# Reading a binding site: an antibody against an IrrE N-terminal-like domain

One tyrosine stands out on this target's surface: a broad aromatic ring with a polar tip, set among small loop residues and one exposed leucine after another. An antibody that settles here has to satisfy both sides of that character, greasy and polar. The target is the IrrE N-terminal-like domain-containing protein from Eubacteriales, and the binder is an antibody Fv with a heavy and a light chain.

Every structure below is modelled, and whether a substitution strengthens, weakens or preserves binding is judged by computation, not measured.

Target sequence: MNIPEIVRIGGVKYEVRYEEGLNNGTSLAYGHIDYDKTMIRLAPGLQSKQGECKTLLHEILHGVSKHFDLEIENDENTIDALARGLYMVIVDNPEMFGVVPQL

Starting design, heavy then light chain: VH: QVQLQESGPGLVKPSETLSVTCTVSGGSSSSSIYFWGWIRQPPGKGLEWIGSIFHGGFTIYNPSLKSRVTISVDTSKNQFSLKLSSVTAADTAVYYCARIRTHDNYHRGTITPEGFDHWGQGTLVTVSS VL: DIQMTQSPSTLSASVGDSVTITCRASQSDNIEVAWYQQKPGKAPKLLIYKTSTLQSGVPSRFSGSGSGTEFTLTISSLQPDDFATYYCQQFYNLSFTFGQGTKLEIK

Modelled complex:
């Protein structure tokens, strides 16, 4: 799975960017979604490529949850479990997630 | 057991660049992410964090030193190095390298530095003309 | 400006006493604190991390507590080996910050 420059969530374009020193004050963060700026930020140099892919999926699930006003958006444990599970589904079933025809 | 050993020049002239190398040996840690730090202590004074280097080469520096400091890693030699430019007598100190203990909060997407759990013995670097 | 302020700067006590060293953070975020012991001519030794978790091999007479801006190291039933300098430390905003140290001296 590759890290794209843009992810579309509910018709909104989120830019995907690496940001050094991404943190919440007391801890370094692997990723963050900024709804106001429509941006997903990923920390470079803290994870393997696979870890970065799982982190991106974690932030996408926040975005999806926000778009549909789902309660799980505030539940990091549930979001992370779904991200890890869905990542495994994607890597184990690549033919299901092949190239989508352009419109 | 992880072991850390500093090596440095002992004496550096003012305005030159101070360079210290930390060699990492031993240890069988297999599942922890390890980050490395440089800390100095002027004679008779307290501890001052200089900077740290994280897995993959990400670095952070003490803001008061950031303009003069570079930390790098040589994985082929299990070494990481400190360079401090434009030194003065105020940079005379014992220089320590240390391992950063971290906790990976993977359910929250964060990693938390918890402290320096292994230290080298330190090397004195004197800045004098 | 991120600071850790320790008190007292010097503490005199006798073997068998209990002592408390305090560290105050300049900001009130949910930080955690580490504590170190240092003897003359030696590298610092980690005693406590995450405010209250004892590092492996550290005697149980050492304990840590605190939250917010105020953190303490308590040493109960002082032993001769405990007379040393103690430092607190936090990580916040991409910086490690040490307190200035507390020298614990024999009375």
């Amino acid at each position: 799975m590759n890290i794209p420059e843009i992810v579309r969530i509910g018709g909104v374009k989120y830019e995907v960017r690496y940001e050094e020193g991404l943190n919440n004050g007391t801890s370094l963060a692997y990723g963050h979604i900024d709804y106001d700026k429509t941006m997903i930020r990923l920390a470079p140099g803290l994870q393997s490529k696979q870890g970065e892919c799982k982190t991106l999926l974690h932030e996408i699930l926040h975005g999806v949850s926000k778009h549909f006003d789902l309660e799980i958006e505030n539940d990091e444990n549930t979001i992370d479990a779904l991200a890890r599970g869905l990542y495994m589904v994607i890597v184990d079933n690549p033919e299901m997630f092949g190239v989508v025809p352009q419109l | 057991q992880v072991q850390l050993q500093e090596s440095g020049p002992g004496l550096v002239k003012p305005s030159e660049t101070l360079s210290v190398t930390c060699t990492v040996s031993g240890g069988s840690s297999s599942s922890s992410i390890y980050f490395w730090g440089w800390i100095r202590q002027p004679p008779g004074k307290g501890l001052e964090w200089i900077g740290s280097i994280f897995h993959g080469g990400f670095t952070i520096y003490n803001p008061s030193l950031k303009s003069r400091v570079t930390i790098s890693v040589d994985t082929s030699k299990n070494q990481f190095s400190l360079k401090l430019s434009s030194v003065t007598a105020a940079d005379t100190a014992v220089y320590y390298c240390a391992r950063i203990r971290t906790h990976d909060n993977y359910h929250r997407g964060t990693i938390t530095p918890e402290g320096f759990d292994h230290w080298g013995q330190g090397t004195l670097v004197t800045v004098s003309s | 400006d991120i600071q850790m302020t320790q008190s007292p700067s010097t503490l005199s006590a006798s073997v068998g006493d209990s002592v408390t060293i305090t560290c105050r953070a300049s900001q009130s975020d949910n930080i955690e604190v580490a504590w170190y012991q240092q003897k003359p001519g030696k590298a610092p030794k980690l005693l406590i991390y995450k405010t209250s978790t004892l590092q492996s091999g550290v005697p149980s007479r050492f304990s840590g507590s605190g939250s917010g801006t105020e953190f303490t190291l308590t040493i109960s039933s002082l032993q001769p080996d405990d007379f040393a300098t103690y430092y607190c430390q936090q990580f916040y905003n991409l910086s490690f910050t040490f307190g200035q140290g507390t020298k614990l001296e024999i009375k």

The tyrosine is Y30. In the starting model the third heavy loop, CDR-H3, runs beside it: heavy D104 hydrogen-bonds to it, and the backbone of heavy G109 pairs with its backbone. Heavy F35 and F54 rest on target L46, while the light chain's CDR-L3 covers target residues G21 to T26. Binder residues are always marked heavy or light, and numbering simply runs along each chain. The parent is the best design so far, and each step starts from it.

## Heavy H55T + light F91Q

Problem: Can I order heavy H55T + light F91Q without worrying about losing predicted binding?

Solution: No, binding likely drops, so the parent stays as it is. Heavy 55, in CDR-H2, has no steady target contact as histidine or as threonine. Light 91, in CDR-L3, touches target T26 either way, and glutamine's side chain adds a hydrogen bond to T26's backbone. A likely reason is that this bond does not repay the lost aromatic surface, though the two substitutions are not tested apart.

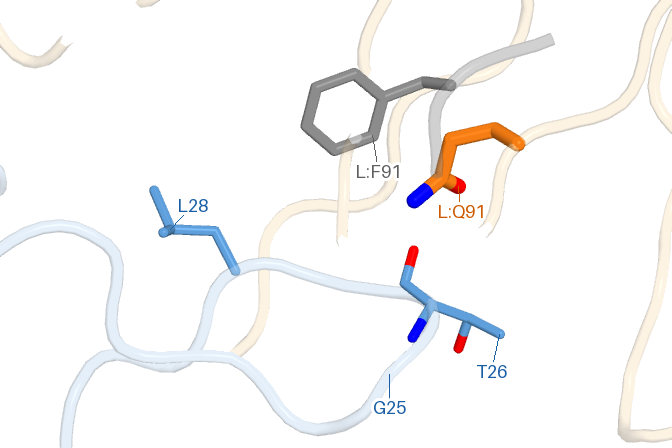
Light F91Q beside target residues G25, T26 and L28, with the old side chain in gray, the new one in orange and the target in blue. Only one of the repeated predictions is pictured each time, with dashes for its possible hydrogen bonds; the discussion ignores those that don't recur across predictions.

## Heavy G56A

Problem: True or false: heavy G56A would cost the binder some of its predicted binding to the target.

Solution: False; binding is expected to be retained, with no real gain, and the parent is kept. Heavy 56 sits in CDR-H2, where glycine only grazes target G45. Alanine makes a fuller contact there, and heavy H107, away in CDR-H3, now rests against target N77. The added side chain is tiny, which may be why so little changes.

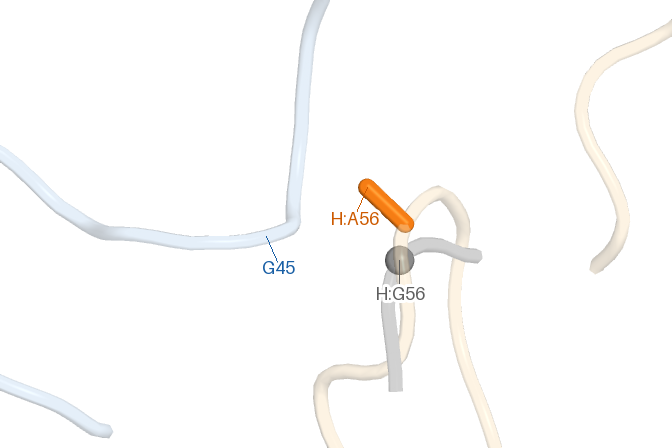
Heavy G56A next to target residue G45.

## Heavy H107R + heavy G109F

Problem: Is the heavy H107R + heavy G109F variant worse at predicted binding than the parent?

Solution: No, the two are predicted to be comparable, and the parent carries on. Both positions lie in CDR-H3. Heavy H107 skims several target residues, and arginine settles on N77 alone. Heavy G109 offers only its backbone hydrogen bond to Y30; phenylalanine keeps that and adds contact with Y30, T55, H58 and D80. Heavy Y106 also reaches R84. Perhaps the extra contact counts for little because phenylalanine's side chain cannot hydrogen-bond to these largely polar neighbours.

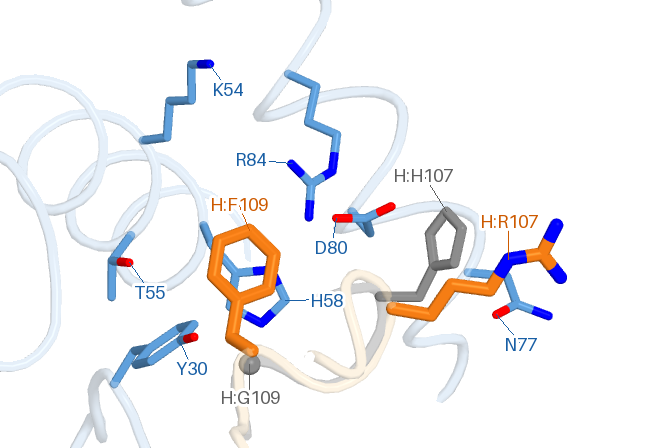
Heavy G109F and heavy H107R among target residues Y30, K54, T55, H58, N77, D80 and R84.

## Heavy H55L

Problem: Can I order heavy H55L without worrying about losing predicted binding?

Solution: Yes, binding should hold steady, and the parent is unchanged. Histidine at this CDR-H2 position has no steady partner on the target. Leucine is greasier, yet it makes only marginal contact with target G45 and L46. With so little surface engaged, a neutral outcome is unsurprising.

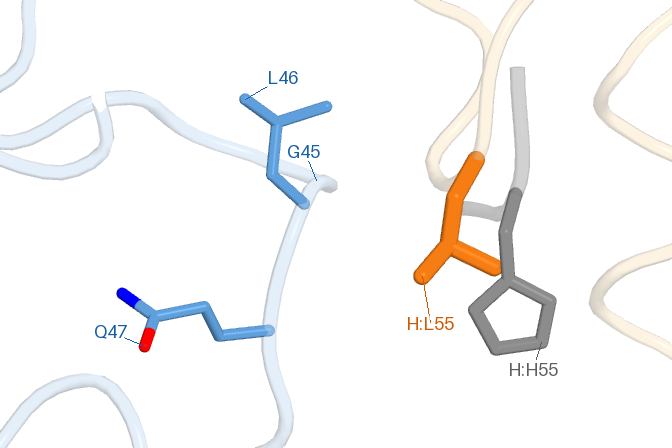
Heavy H55L near target residues G45, L46 and Q47.

## Light L94Y

Problem: True or false: light L94Y would cost the binder some of its predicted binding to the target.

Solution: True, and the predicted loss is large; the parent stays. Light L94, in CDR-L3, rests on target G21 and N23. Tyrosine keeps both contacts, adds L28, and its side chain hydrogen-bonds to the backbone of G21 and L22. Light F91 gains L28 as well, while heavy F58 lets go of G21. This contact list does not explain so steep a fall. One inference is that the bulkier ring crowds a snug spot.

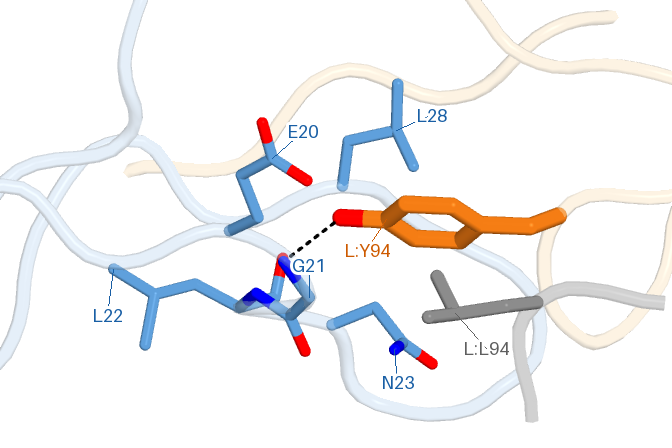
Light L94Y with target residues E20, G21, L22, N23 and L28.

## Heavy F58L + heavy H107P

Problem: Is the heavy F58L + heavy H107P variant worse at predicted binding than the parent?

Solution: No, it is predicted to be better, and both substitutions carry forward into a new parent. In CDR-H2, phenylalanine 58 touches target E20 and G21, while leucine keeps only G21. In CDR-H3, proline 107 turns histidine's glancing contacts into firm ones with target E76, N77 and D80. Nearby, heavy Y106 gains hydrogen bonds to D80 and R84. In exchange, heavy F54 leaves L46 and heavy T110 leaves S27. The fuller CDR-H3 contact may outweigh those losses, but nothing here separates the two substitutions.

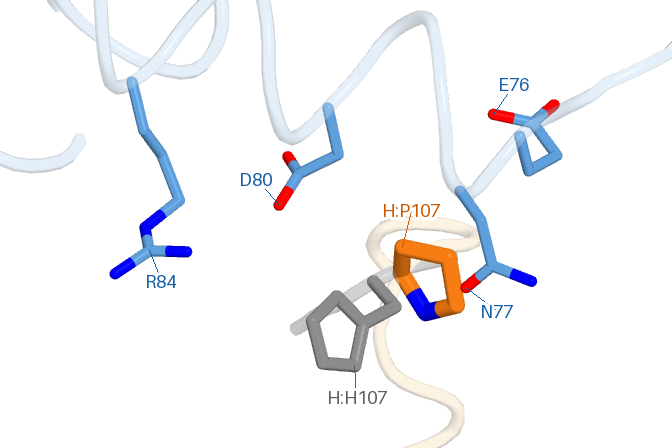
Heavy H107P against target residues E76, N77, D80 and R84.

## Heavy G57D

Problem: Can I order heavy G57D without worrying about losing predicted binding?

Solution: Yes, binding should hold steady, and the parent remains. Heavy 57, in CDR-H2, has only slight contact with target G45, with glycine or with aspartate. The one shift is next door, where heavy H55 comes to rest on L46. Aspartate's negative charge finds no partner on the target, which fits a neutral result.

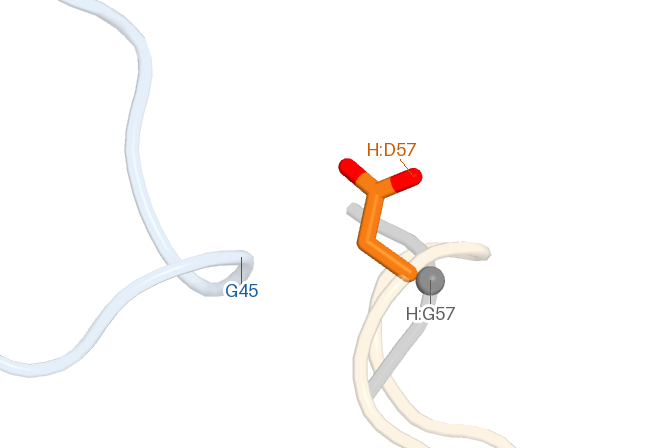
Heavy G57D next to target residue G45.

## Light L94F

Problem: True or false: light L94F would cost the binder some of its predicted binding to the target.

Solution: True, binding is predicted to be lost, and the parent stays. Phenylalanine keeps light L94's contact with target G21 but trades N23 for L28. The heavy chain shifts too: F54 regains L46, and L58 moves from G21 to G45, adding a backbone hydrogen bond there, while R108 loses E76. Those gains do not rescue the design. As with tyrosine at this position, a large ring may simply be too big for the space.

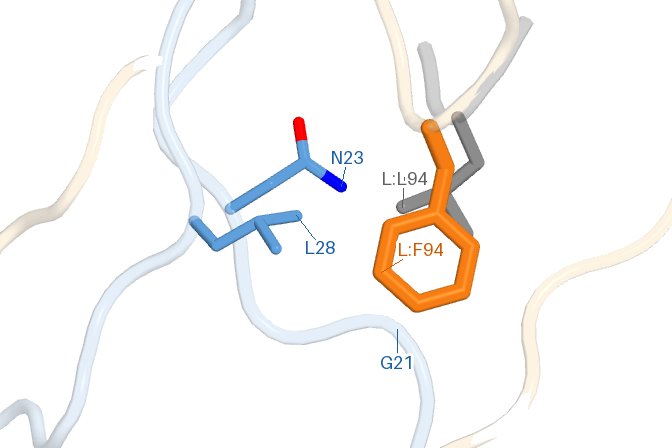
Light L94F with target residues G21, N23 and L28.

## Heavy G109Q

Problem: Is the heavy G109Q variant worse at predicted binding than the parent?

Solution: No, it is predicted to be better, and the substitution joins F58L and H107P in the new parent. The backbone hydrogen bond from this CDR-H3 position to Y30 survives. Glutamine then adds contact with Y30 and H58, plus hydrogen bonds to T55, H58 and D80. Elsewhere, heavy F54 meets L46, heavy L58 meets G45 and light F91 meets L28. A polar side chain probably suits this polar patch, and because the substitution is made alone, the gain belongs to it.

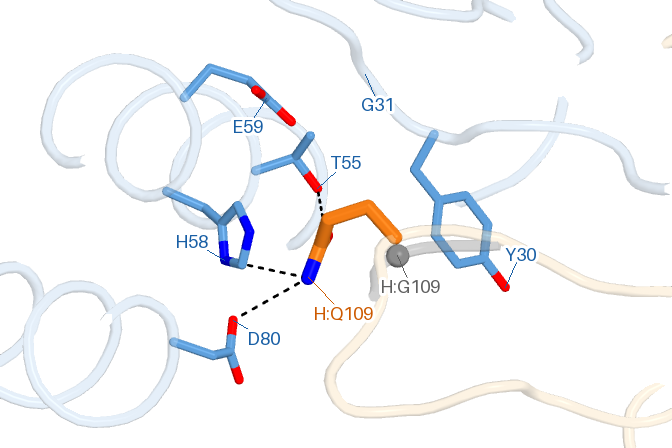
Heavy G109Q among target residues Y30, G31, T55, H58, E59 and D80.

## Light N30D

Problem: Can I order light N30D without worrying about losing predicted binding?

Solution: Yes, binding should hold steady, and the parent is kept. Light 30 lies in CDR-L1, at the edge of the interface, and only brushes target T26 before and after. The new negative charge probably has too little of the target within reach to matter.

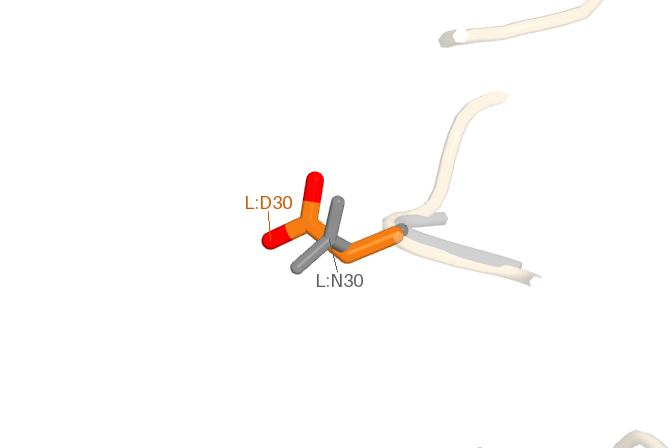
Light N30D, with no target residue close enough to be drawn.

## Heavy Y106M + light L94E

Problem: True or false: heavy Y106M + light L94E would cost the binder some of its predicted binding to the target.

Solution: True, with a large predicted loss, so the parent stays. In CDR-H3, tyrosine 106 touches and hydrogen-bonds to target D80; methionine gives that up and leans on Y30 instead. In CDR-L3, glutamate 94 has only faint contact with G21, where leucine holds both G21 and N23. Heavy D104 gains a hydrogen bond to Y30, but heavy Q109 loses its bond to H58 and heavy T110 leaves L28 and A29. The lost polar and greasy contacts plausibly add up, though the shares cannot be divided.

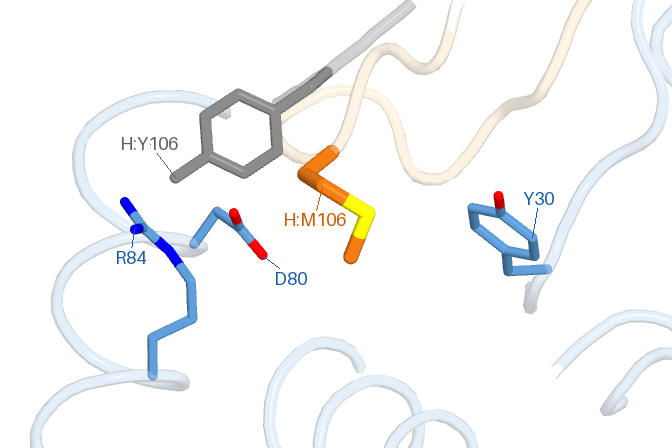
Heavy Y106M near target residues Y30, D80 and R84.

## Heavy I111M + light F91I

Problem: Is the heavy I111M + light F91I variant worse at predicted binding than the parent?

Solution: Yes, it is predicted to be much worse, and the parent stays. Methionine 111, in CDR-H3, keeps the backbone hydrogen bond to L28 and the contacts with L28 and Y30, and even adds L46. Isoleucine 91, in CDR-L3, has no steady contact where phenylalanine touches T26 and L28. Light Y92 also leaves T26, and heavy L58 leaves G45 and L46, while heavy F35 and light L94 gain L28. The missing aromatic ring is the likelier culprit, but the pair does not prove it.

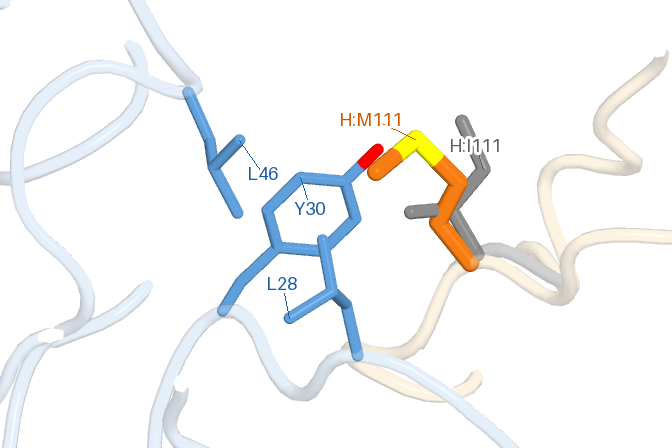
Heavy I111M with target residues L28, Y30 and L46.

## Light L94N

Problem: Can I order light L94N without worrying about losing predicted binding?

Solution: Yes, binding should hold steady, and leucine stays in the parent. Asparagine keeps the contacts with target G21 and N23, and its side chain adds a hydrogen bond to G21's backbone. That bond may roughly offset the greasy surface given up. Asparagine is also close to leucine in size, unlike the aromatic rings tried here.

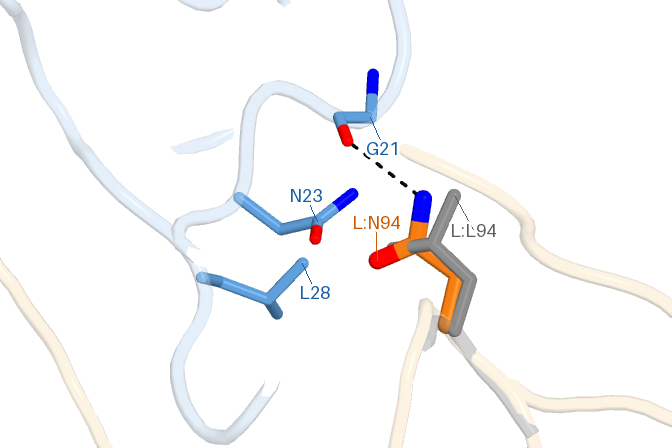
Light L94N with target residues G21, N23 and L28.

## Heavy Y106R

Problem: True or false: heavy Y106R would cost the binder some of its predicted binding to the target.

Solution: False; it is predicted to gain binding, and arginine enters the parent beside F58L, H107P and G109Q. Tyrosine's contact and hydrogen bond with target D80 disappear. Arginine rests on Y30 instead and hydrogen-bonds to Q47, while heavy D104 regains its contact and hydrogen bond with Y30. Methionine 106 also reaches Y30, in a losing pair, so that contact alone may not suffice. Arginine's charge and polarity plausibly suit an aromatic ring beside a polar glutamine.

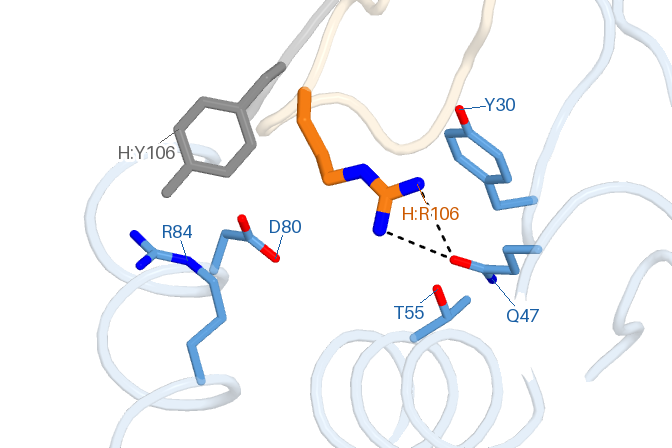
Heavy Y106R among target residues Y30, Q47, T55, D80 and R84.

## Heavy G56R

Problem: Is the heavy G56R variant worse at predicted binding than the parent?

Solution: No, they are predicted to be comparable, and the parent keeps glycine. Where glycine grazes target G45, arginine touches G45, Q47 and S48. The longer side chain gains surface but meets no acidic partner for its charge, a possible reason the extra contact earns nothing.

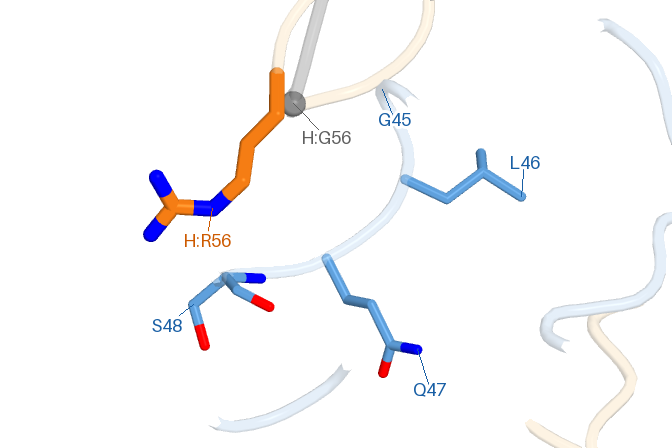
Heavy G56R with target residues G45, L46, Q47 and S48.

## Heavy G57R + heavy P107R

Problem: Can I order heavy G57R + heavy P107R without worrying about losing predicted binding?

Solution: No, binding likely drops, and the parent stands. Arginine 57 forms a salt bridge with target E20 and hydrogen-bonds to P44's backbone, but glycine's backbone hydrogen bond to G45 is gone. Arginine 107 touches only D80, where proline also covers E76 and N77. Heavy L58 loses its backbone hydrogen bond and contact with G45, and heavy F54 leaves L46; heavy H55 gains L46 and light L94 gains L28. The new charge pairing seems not to repay the lost contacts, though the pair leaves the blame shared.

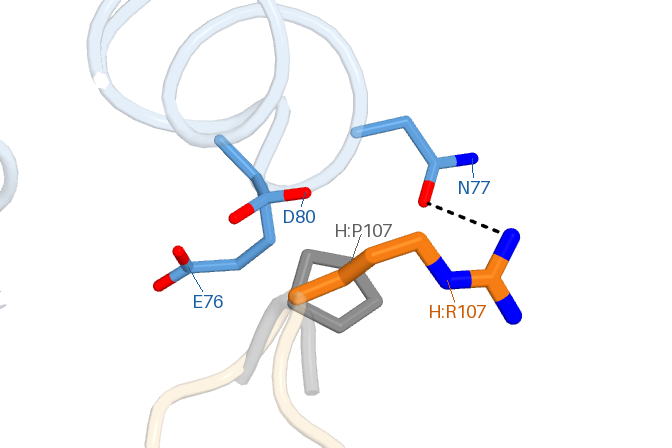
Heavy P107R against target residues E76, N77 and D80.

## The final design

The best design carries heavy F58L + Y106R + H107P + G109Q, with the light chain unchanged. It is predicted to bind far better than the start, and its modelled interface is confident.

Final design, heavy then light chain: VH: QVQLQESGPGLVKPSETLSVTCTVSGGSSSSSIYFWGWIRQPPGKGLEWIGSIFHGGLTIYNPSLKSRVTISVDTSKNQFSLKLSSVTAADTAVYYCARIRTHDNRPRQTITPEGFDHWGQGTLVTVSS VL: DIQMTQSPSTLSASVGDSVTITCRASQSDNIEVAWYQQKPGKAPKLLIYKTSTLQSGVPSRFSGSGSGTEFTLTISSLQPDDFATYYCQQFYNLSFTFGQGTKLEIK

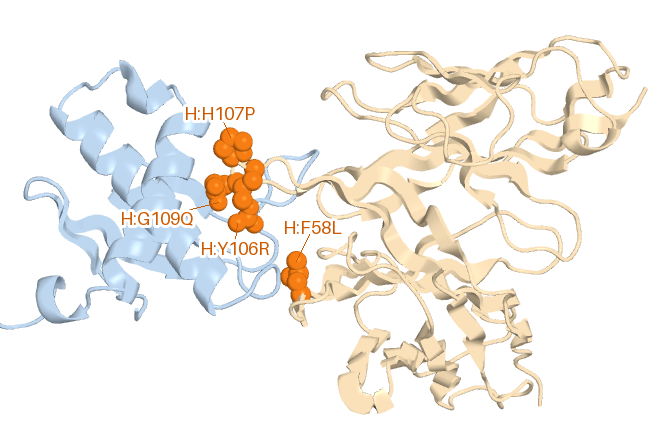
The whole final complex, with the target in pale blue, the binder in pale orange and the side chains that differ from the start as orange spheres.

## What this target wants from a binder

The predictions favor a CDR-H3 that treats the target's Y30 region as a polar patch with an aromatic centre. Heavy 109 wants a side chain that can hydrogen-bond to T55, H58 and D80: glutamine helps on its own, while phenylalanine, tried in a pair, brings contact without benefit. Heavy 106 favors arginine, near Y30 and Q47. Proline at heavy 107 covers E76, N77 and D80, but it arrives together with leucine at heavy 58, so their credit stays shared.

On the light chain, position 94 favors a modest side chain, leucine or asparagine, over G21 and N23. Aromatic rings there are best avoided, and glutamate is suspect from a losing pair. Light 91 appears to want its phenylalanine, since glutamine and isoleucine both appear in losing pairs.

Heavy F35 and F54 supply greasy surface for L46, and backbone hydrogen bonds to G25, L28, Y30 and G45 run along the interface, so substitutions that disturb them deserve caution. Heavy 55 and 56 and light 30 offer little leverage: their single substitutions leave predicted binding about level. Heavy 57 tolerates aspartate, but arginine there belongs to a losing pair. Above all, more contacts do not guarantee better predicted binding; size and polarity have to fit the spot.